The binder covers a patch of bacterial holo-[acyl-carrier-protein] synthase made of helices and neighbouring loops. The surface is rich in arginine and lysine, with hydrophobic side chains among them. No binding data were gathered, so every structure and outcome here comes from computational prediction.

Target: MIRGIGTDIIDVKRIRASILRSPAFQKRVFSDNEITYCDEAKGRMRFERYAGRFAAKEAFLKACGTGLSGPFRFNEITVTHTPLKQPEITLMGQTAVTFQQTLGGKMFLSLSHLPQYAIATVLIEK

Starting minibinder, 72 residues: DKELRKLIKEVIEEVLEITEDAPDEVDELIPELYSLLENPKATLSDFKKVFKKIIKKDPKNAPKIDKAVSKL

The predicted pose of the binder on its target:
């Protein structure tokens, strides 16, 4: 049963600006693994990667709707890769606990980006 | 001094937009400008030194950056 779907579009320039203005923003929003992955890229691709991760977190929250009642952190909603190099959402820490205690279910992620925009769609199935 | 800090911040934001396609070295310098804004002892000269480094690393945008910085 589909429990929710969320889509978000992120302006790459805005993510670049947010990160360059504040290292604290970067650390608060992105997990260490995401920062490592994004910073492996150079130039514009680096910030396209960050924008994709941010879009995924927003899409996940939209897919949850009002069903994620409890504490969560953006850097605990992480984008990781399967062995086949497919992006997926992995929840960590208190955010994982909150999700399992409220919605639960299996999460699906699709990501795409261009130089100017990143888009993510998240579907939750239970 | 509050008004000067506001003007400096506006110039920094303008330079951030000008340099969106700049080399990675510029993206390492932009945070120094924001750190200086948080330092109450930072002088206008401190900011101008960092802007000069940015111009050196992004010569294709130098005229636009110079124009923005000239407001200071």
């Amino acid at each position: 049963m589909i429990r929710g779907i969320g889509t978000d579009i992120i302006d790459v320039k805005r993510i670049r600006a947010s990160i360059l203005r504040s290292p604290a923003f970067q650390k608060r929003v992105f997990s260490d693994n995401e920062i490592t992955y994004c910073d492996e890229a150079k130039g514009r691709m680096r910030f396209e990667r960050y924008a994709g991760r941010f879009a995924a977190k927003e899409a996940f929250l939209k897919a949850c709707g009002t069903g994620l009642s409890g504490p969560f952190r953006f850097n605990e909603i992480t984008v990781t890769h399967t062995p086949l190099k497919q992006p997926e959402i992995t929840l960590m820490g208190q955010t994982a606990v909150t999700f399992q205690q409220t919605l639960g279910g299996k999460m699906f992620l699709s990501l795409s980006h261009l130089p100017q925009y990143a888009i993510a769609t998240v579907l939750i199935e239970k | 001094d509050k008004e000067l800090r506001k003007l400096i911040k506006e110039v920094i934001e303008e330079v951030l937009e000008i340099t969106e396609d700049a080399p990675d070295e510029v993206d390492e310098l932009i945070p120094e400008l924001y750190s200086l804004l948080e330092n109450p002892k930072a002088t206008l000269s401190d900011f101008k030194k960092v802007f000069k480094k940015i111009i050196k690393k992004d010569p294709k945008n130098a005229p636009k950056i110079d124009k923005a910085v000239s407001k200071l």

At the outset, the binder's Leu16, Thr19 and Asp27 engage target Arg16, while its Leu16, Asp27, Ile30 and Pro31 gather around target Leu20. Binder Glu13 and Tyr34 meet target Arg21, and binder Glu20 pairs with target Lys13. This design is the current lead to begin with, and every replacement is made in the binder.

## Candidate 1

Problem: What is the predicted impact of Y34W on binding strength?

Solution: Predicted binding strength decreases. In the binder's second helix, tryptophan lies against target Arg21 as tyrosine did. Binder Glu17 gains a salt bridge to target Lys13, but binder Lys9 comes near target Arg21, and repulsion between those positive charges may contribute. Tyr34 stays.

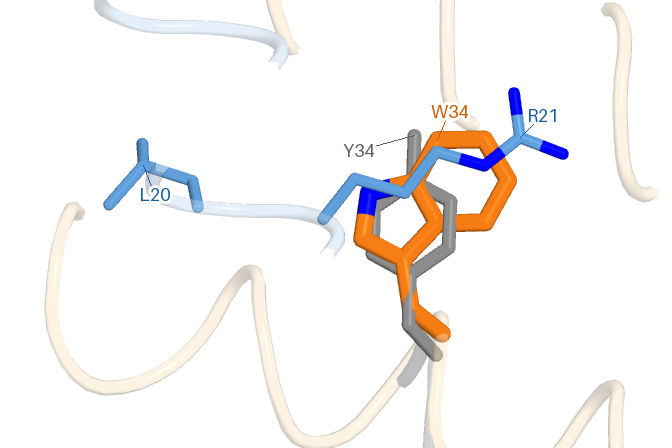
Y34W beside target Leu20 and Arg21, with the old side chain gray, the new one orange and target residues blue. Each close-up shows one of several predicted models, with close polar atoms joined by dashes; the text goes by what most predictions agree on, which may be fewer bonds.

## Candidate 2

Problem: After D21W, how well is the binder expected to bind?

Solution: Probably better than before. The binder's loop residue Asp21 only grazed target Arg44, whereas tryptophan rests against both Arg44 and Pro115, whose flat or nonpolar surfaces suit a broad ring. Binder Glu17 and Glu20 gain salt bridges to target Lys13 and Arg44 respectively, and binder Tyr34 reaches target Leu20. This becomes the current lead.

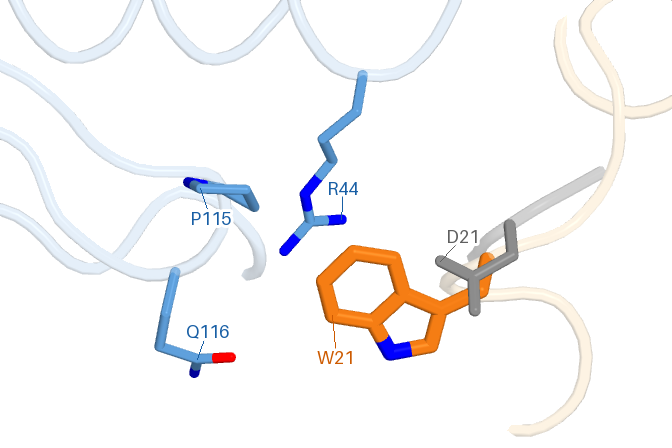
D21W with target Arg44, Pro115 and Gln116.

## Candidate 3

Problem: Could I55M cost the binder some of its modelled grip?

Solution: No, the predicted grip stays about as before. Neither side chain at this third-helix position makes lasting contact with the target. Binder Tyr34 slips off target Leu20, apparently at little cost. The current lead is unchanged.

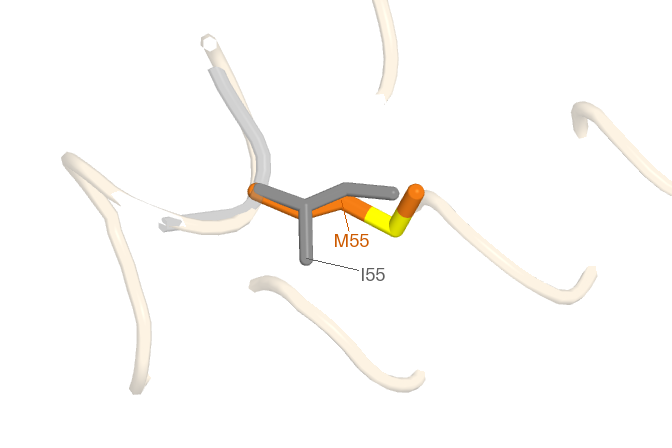
I55M, with no target residue near enough to draw.

## Candidate 4

Problem: Is predicted binding lost with E13V/D24L/D27S?

Solution: Yes, it declines sharply, and no reliable pose emerges. In the current lead, binder Glu13 and Asp27 form salt bridges with target Arg21 and Arg16, and binder Asp24 hydrogen-bonds to the backbone of target Gly43. Stripping these acids from helices facing a basic surface plausibly explains the decline, though no single replacement can be blamed. None is kept.

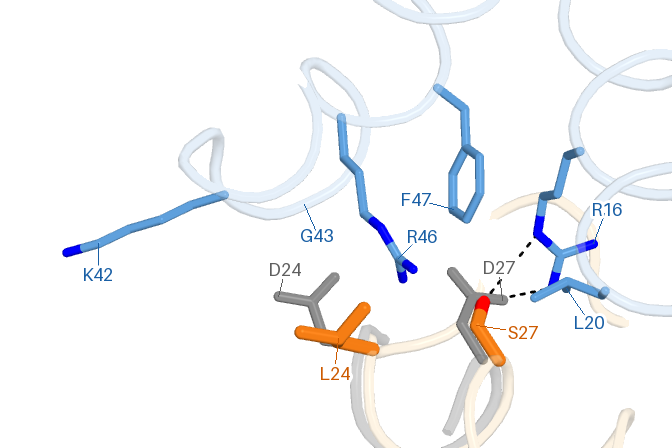
D27S and D24L with target Arg16, Leu20, Lys42, Gly43, Arg46 and Phe47.

## Candidate 5

Problem: Does W21D/E28K/P31I compromise computed binding?

Solution: Yes, computed binding is badly compromised. Binder Asp21 forms a salt bridge with target Arg44, but the ring's packing on Arg44 and Pro115 is gone. In the second helix, Ile31 touches target Leu20 as proline did, and position 28 stays out of contact. Losing tryptophan is the likeliest cause, though not isolated here. The candidate is dropped.

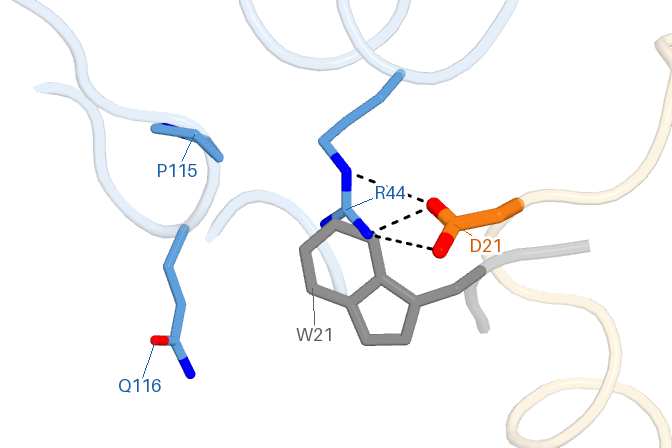
W21D with target Arg44, Pro115 and Gln116.

## Candidate 6

Problem: What impact does P63G have on predicted binding strength?

Solution: Predicted strength is essentially unaffected. Glycine is much more flexible than proline, but neither engages the target from this spot in the binder's fourth helix. The current lead stands.

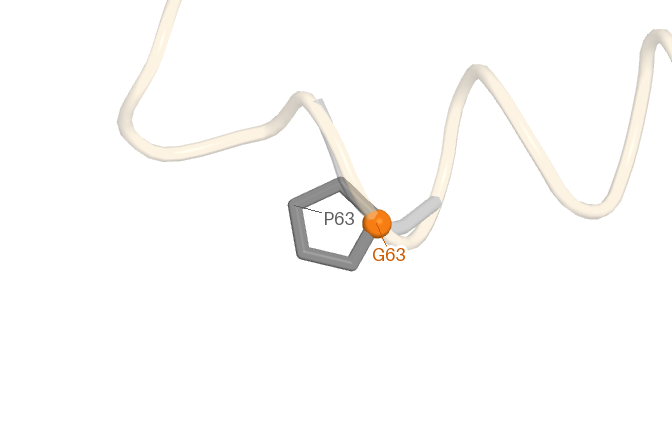
P63G, with no target residue within drawing range.

## Candidate 7

Problem: After E13Y, how well should the binder bind in the model?

Solution: Probably much less well than before. Glu13, in the binder's first helix, forms a salt bridge with target Arg21, while tyrosine finds no stable contact. An aromatic ring can lie against arginine, but this position appears to need the negative charge. Glu13 stays.

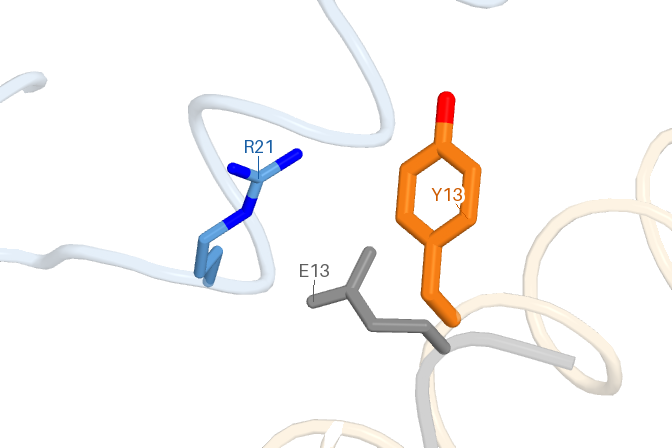
E13Y beside target Arg21.

## Candidate 8

Problem: Could E13F/E17Y/P31D loosen the predicted grip?

Solution: Yes, the predicted grip loosens greatly, leaving no dependable pose. The binder gives up the acids that paired with target Arg21 and Lys13, and puts a charge where Pro31 met hydrophobic target Leu20. Any of these could hurt, and the phenylalanine echoes candidate 7. Nothing is carried forward.

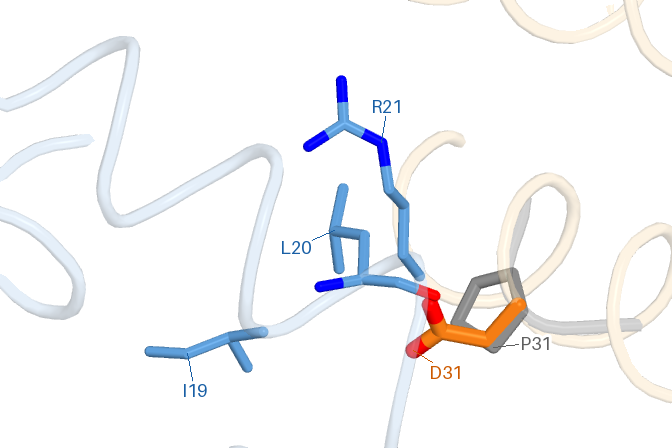
P31D, with the variant laid onto the earlier design's pose, near target Ile19, Leu20 and Arg21.

## Candidate 9

Problem: Is binding lost in the model with L16M/E20K/D27G?

Solution: Yes, modelled binding falls steeply, and the binder cannot be placed with confidence. In the current lead, binder Leu16 rests on target Ala17, Glu20 pairs with target Arg44, and Asp27 pairs with target Arg16 while touching Leu20 and Phe47. Reversing one charge and deleting another probably suits this basic patch poorly, but the effects cannot be separated. The current lead remains.

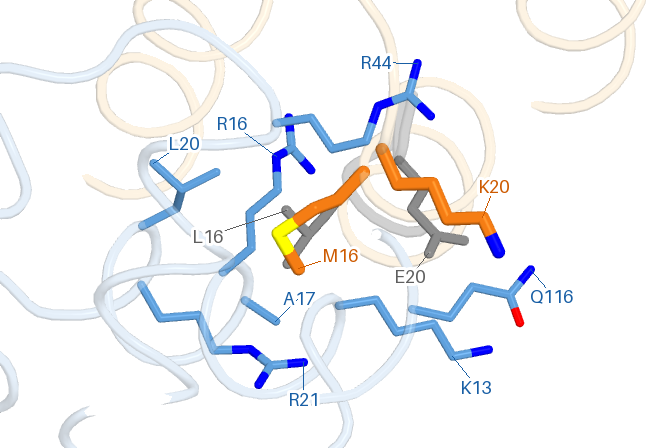
L16M and E20K with target Lys13, Arg16, Ala17, Leu20, Arg21, Arg44 and Gln116.

## Candidate 10

Problem: Does E17D/W21D/P31I compromise predicted binding?

Solution: Yes, predicted binding suffers heavily. Binder Asp17 preserves the salt bridge to target Lys13, and Ile31 still meets target Leu20, although binder Tyr34 leaves it. Position 21 again trades ring packing for a salt bridge to target Arg44. Candidate 5 shares both W21D and P31I, so either could contribute. These replacements are discarded.

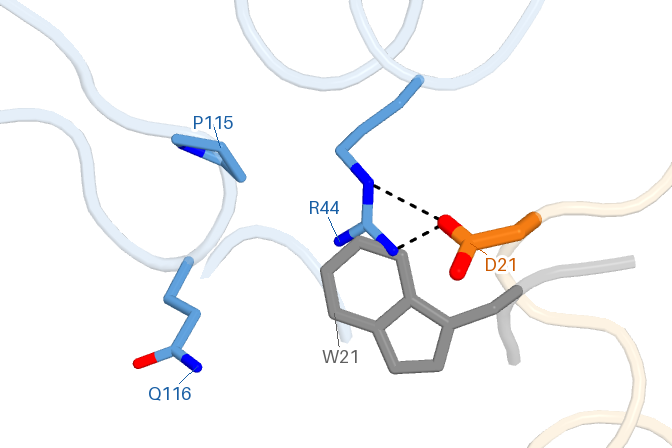
W21D beside target Arg44, Pro115 and Gln116.

## Candidate 11

Problem: How does E13T/L16D/D27E affect computed binding strength?

Solution: Computed strength decreases greatly, with no trustworthy pose. Threonine lacks the charge that paired with target Arg21, aspartate replaces a leucine lying on target Ala17, and glutamate lengthens the acid facing target Arg16. Their shares are unknown, but keeping the binder's net charge evidently is not enough. The current lead holds.

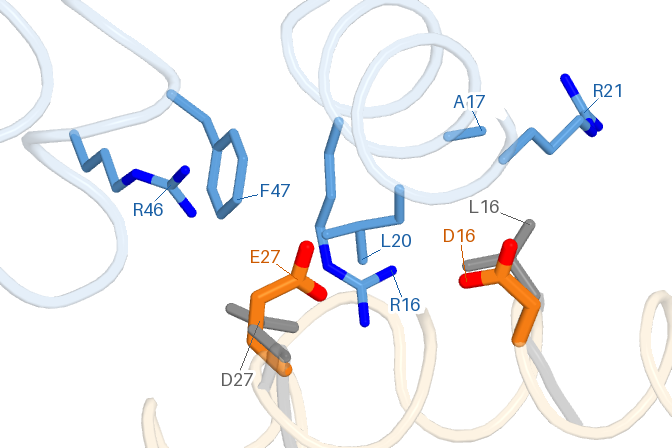
D27E and L16D, with the variant laid onto the earlier design's pose, near target Arg16, Ala17, Leu20, Arg21, Arg46 and Phe47.

## Candidate 12

Problem: After P23D, how well is the binder predicted to bind?

Solution: Probably about as well as before. This binder loop position has no persistent target contact with either residue. Its neighbour Asp24 now touches target Lys42, while binder Tyr34 loses target Leu20. The replacement is not adopted.

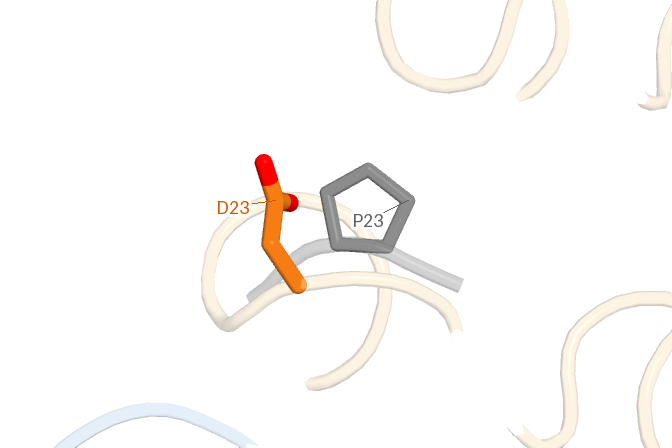
P23D, with no target residue close enough to show.

## Candidate 13

Problem: Could P23D/E28N/P31A cost the binder some of its expected grip?

Solution: No, the predicted grip tightens. Binder positions 23 and 28 remain out of contact, Ala31 only brushes target Leu20 where proline packed, and binder Asp24 gains target Lys42. The contacts do not explain the gain, since P23D alone gave that same Lys42 contact without benefit. Alanine may steady the second helix better than proline, but it is not tested alone. All three replacements enter the current lead.

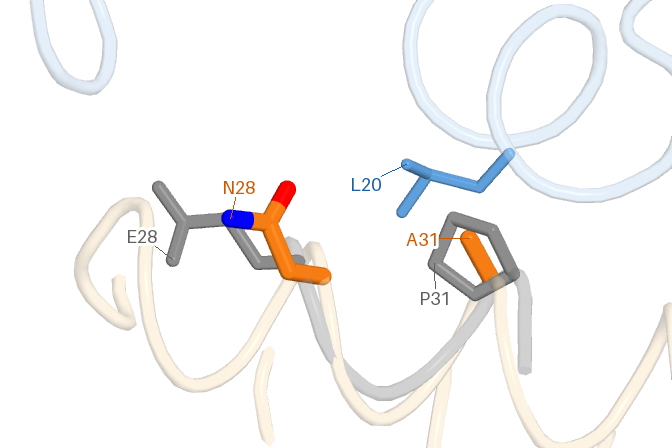
P31A and E28N with target Leu20.

## Candidate 14

Problem: Is predicted binding lost with W21D alone?

Solution: Yes, it declines markedly. Binder Trp21 lies against target Arg44, Pro115 and Gln116 in the current lead, whereas aspartate holds no steady contact. The salt bridges from binder Glu17 to target Lys13 and from binder Glu20 to target Arg44 also vanish, reversing gains seen in candidate 2. The ring seems to position its neighbours as well as supply packing. Trp21 stays.

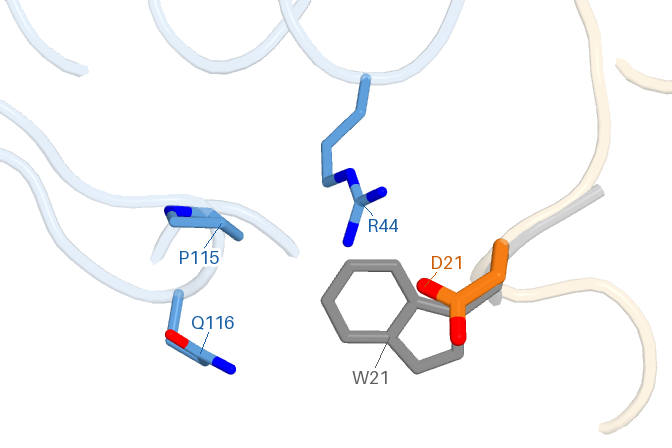
W21D near target Arg44, Pro115 and Gln116.

## Candidate 15

Problem: Does E20K compromise modelled binding?

Solution: Yes, modelled binding is severely weakened. The binder's loop residue Glu20 makes a salt bridge and a backbone hydrogen bond with target Arg44. Lysine loses these and sits beside target Lys13, where repulsion is likely. Binder Trp21 shifts from target Gln116 toward Val12 and Lys13, and binder Glu17 loses its salt bridge. Glu20 is retained.

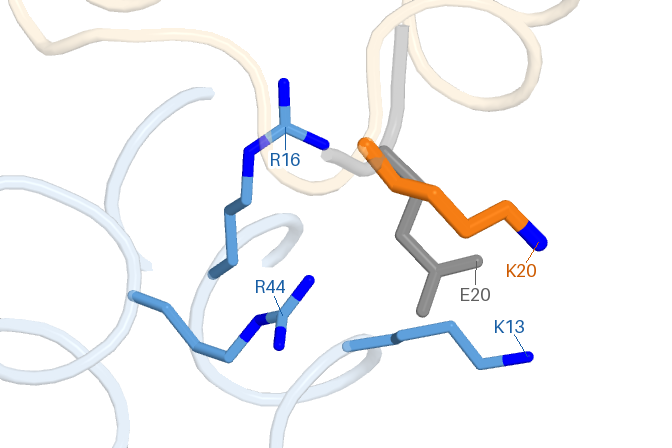
E20K with target Lys13, Arg16 and Arg44.

## Candidate 16

Problem: What is the expected impact of E17A on binding strength?

Solution: Predicted strength decreases. Glu17, in the binder's first helix, packs against target Lys13 and pairs with its charge, while alanine is too short and uncharged to do either. Binder Glu20 also loses its salt bridge and hydrogen bond to target Arg44, suggesting that these contacts support one another. Glu17 stays.

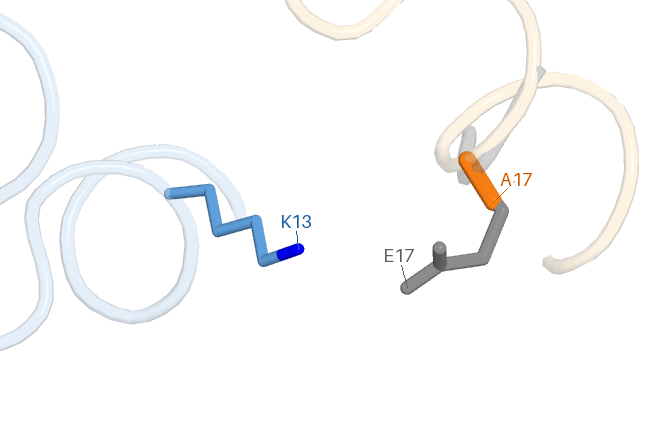
E17A beside target Lys13.

## Candidate 17

Problem: After E17Q/T19S/D27Q, how well should the modelled binder bind?

Solution: Probably far less well than before. Binder Gln17 lets go of target Lys13. At target Arg16, Ser19 keeps only the backbone hydrogen bond, and Gln27 offers a hydrogen bond in place of a salt bridge. Binder Glu20 loses its bonds to target Arg44, and Trp21 leaves target Gln116. New links from binder Asp24 and Asn28 to target Arg46 apparently cannot compensate. No single replacement is isolated, and none is kept.

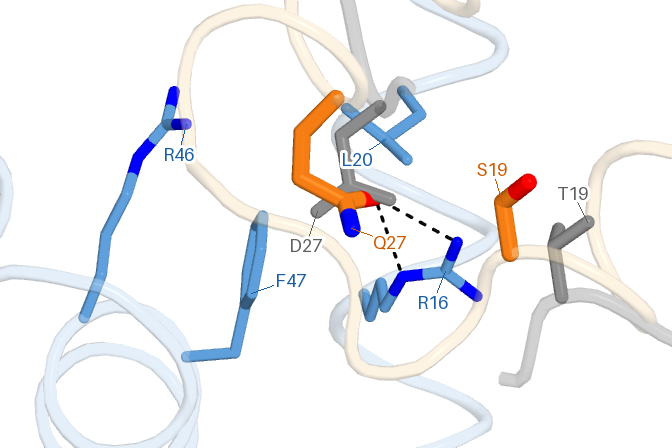
D27Q and T19S with target Arg16, Leu20, Arg46 and Phe47.

## Candidate 18

Problem: Could E17Y weaken the computed grip?

Solution: Yes, the computed grip loosens greatly. Tyrosine gives up the salt bridge to target Lys13 and only skims target Ala17 and Arg21. Binder Glu20 loses its salt bridge to target Arg44, and binder Trp21 loses target Gln116. As with alanine, the missing charge probably matters, and the bulk may add to the cost. The current lead is kept.

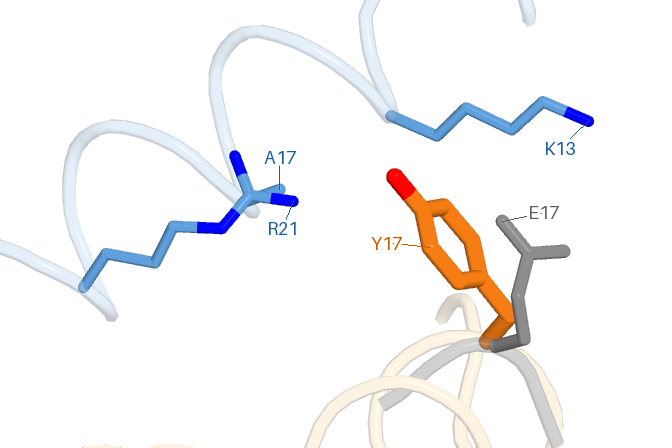
E17Y with target Lys13, Ala17 and Arg21.

## What this target wants

The best design is candidate 13, carrying D21W/P23D/E28N/P31A. Its modelled interface is confident, and it is predicted to bind far better than the starting design.

Final sequence: DKELRKLIKEVIEEVLEITEWADDEVDNLIAELYSLLENPKATLSDFKKVFKKIIKKDPKNAPKIDKAVSKL

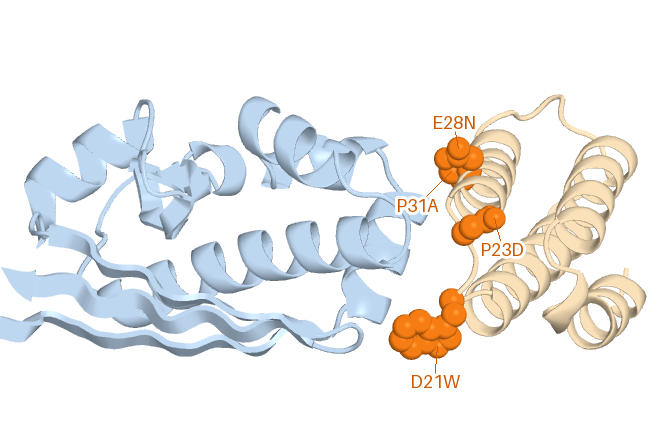
The final complex, with the target pale blue, the binder pale orange and side chains that differ from the start as orange spheres.

The predictions favor well-placed acids against this basic surface: binder Glu13 facing target Arg21, Glu17 facing target Lys13, and Glu20 facing target Arg44. They also favor tryptophan at binder position 21, spread across target Arg44, Pro115 and Gln116.

Binder Leu16, Thr19 and Asp27 hold target Arg16, and binder Asp24 meets target Lys42 and Gly43. These are worth preserving, although they are only ever replaced in groups. Binder Ile30 and Tyr34 cover target Leu20, with tyrosine preferred to tryptophan at 34. Alanine at 31 is favored in the company of Asp23 and Asn28, while the replacements at 55 and 63 make little difference.

The predictions argue against aromatic rings at binder positions 13 and 17, alanine at 17, a positive charge at 20, and trading the ring at 21 for aspartate, even on so basic a target.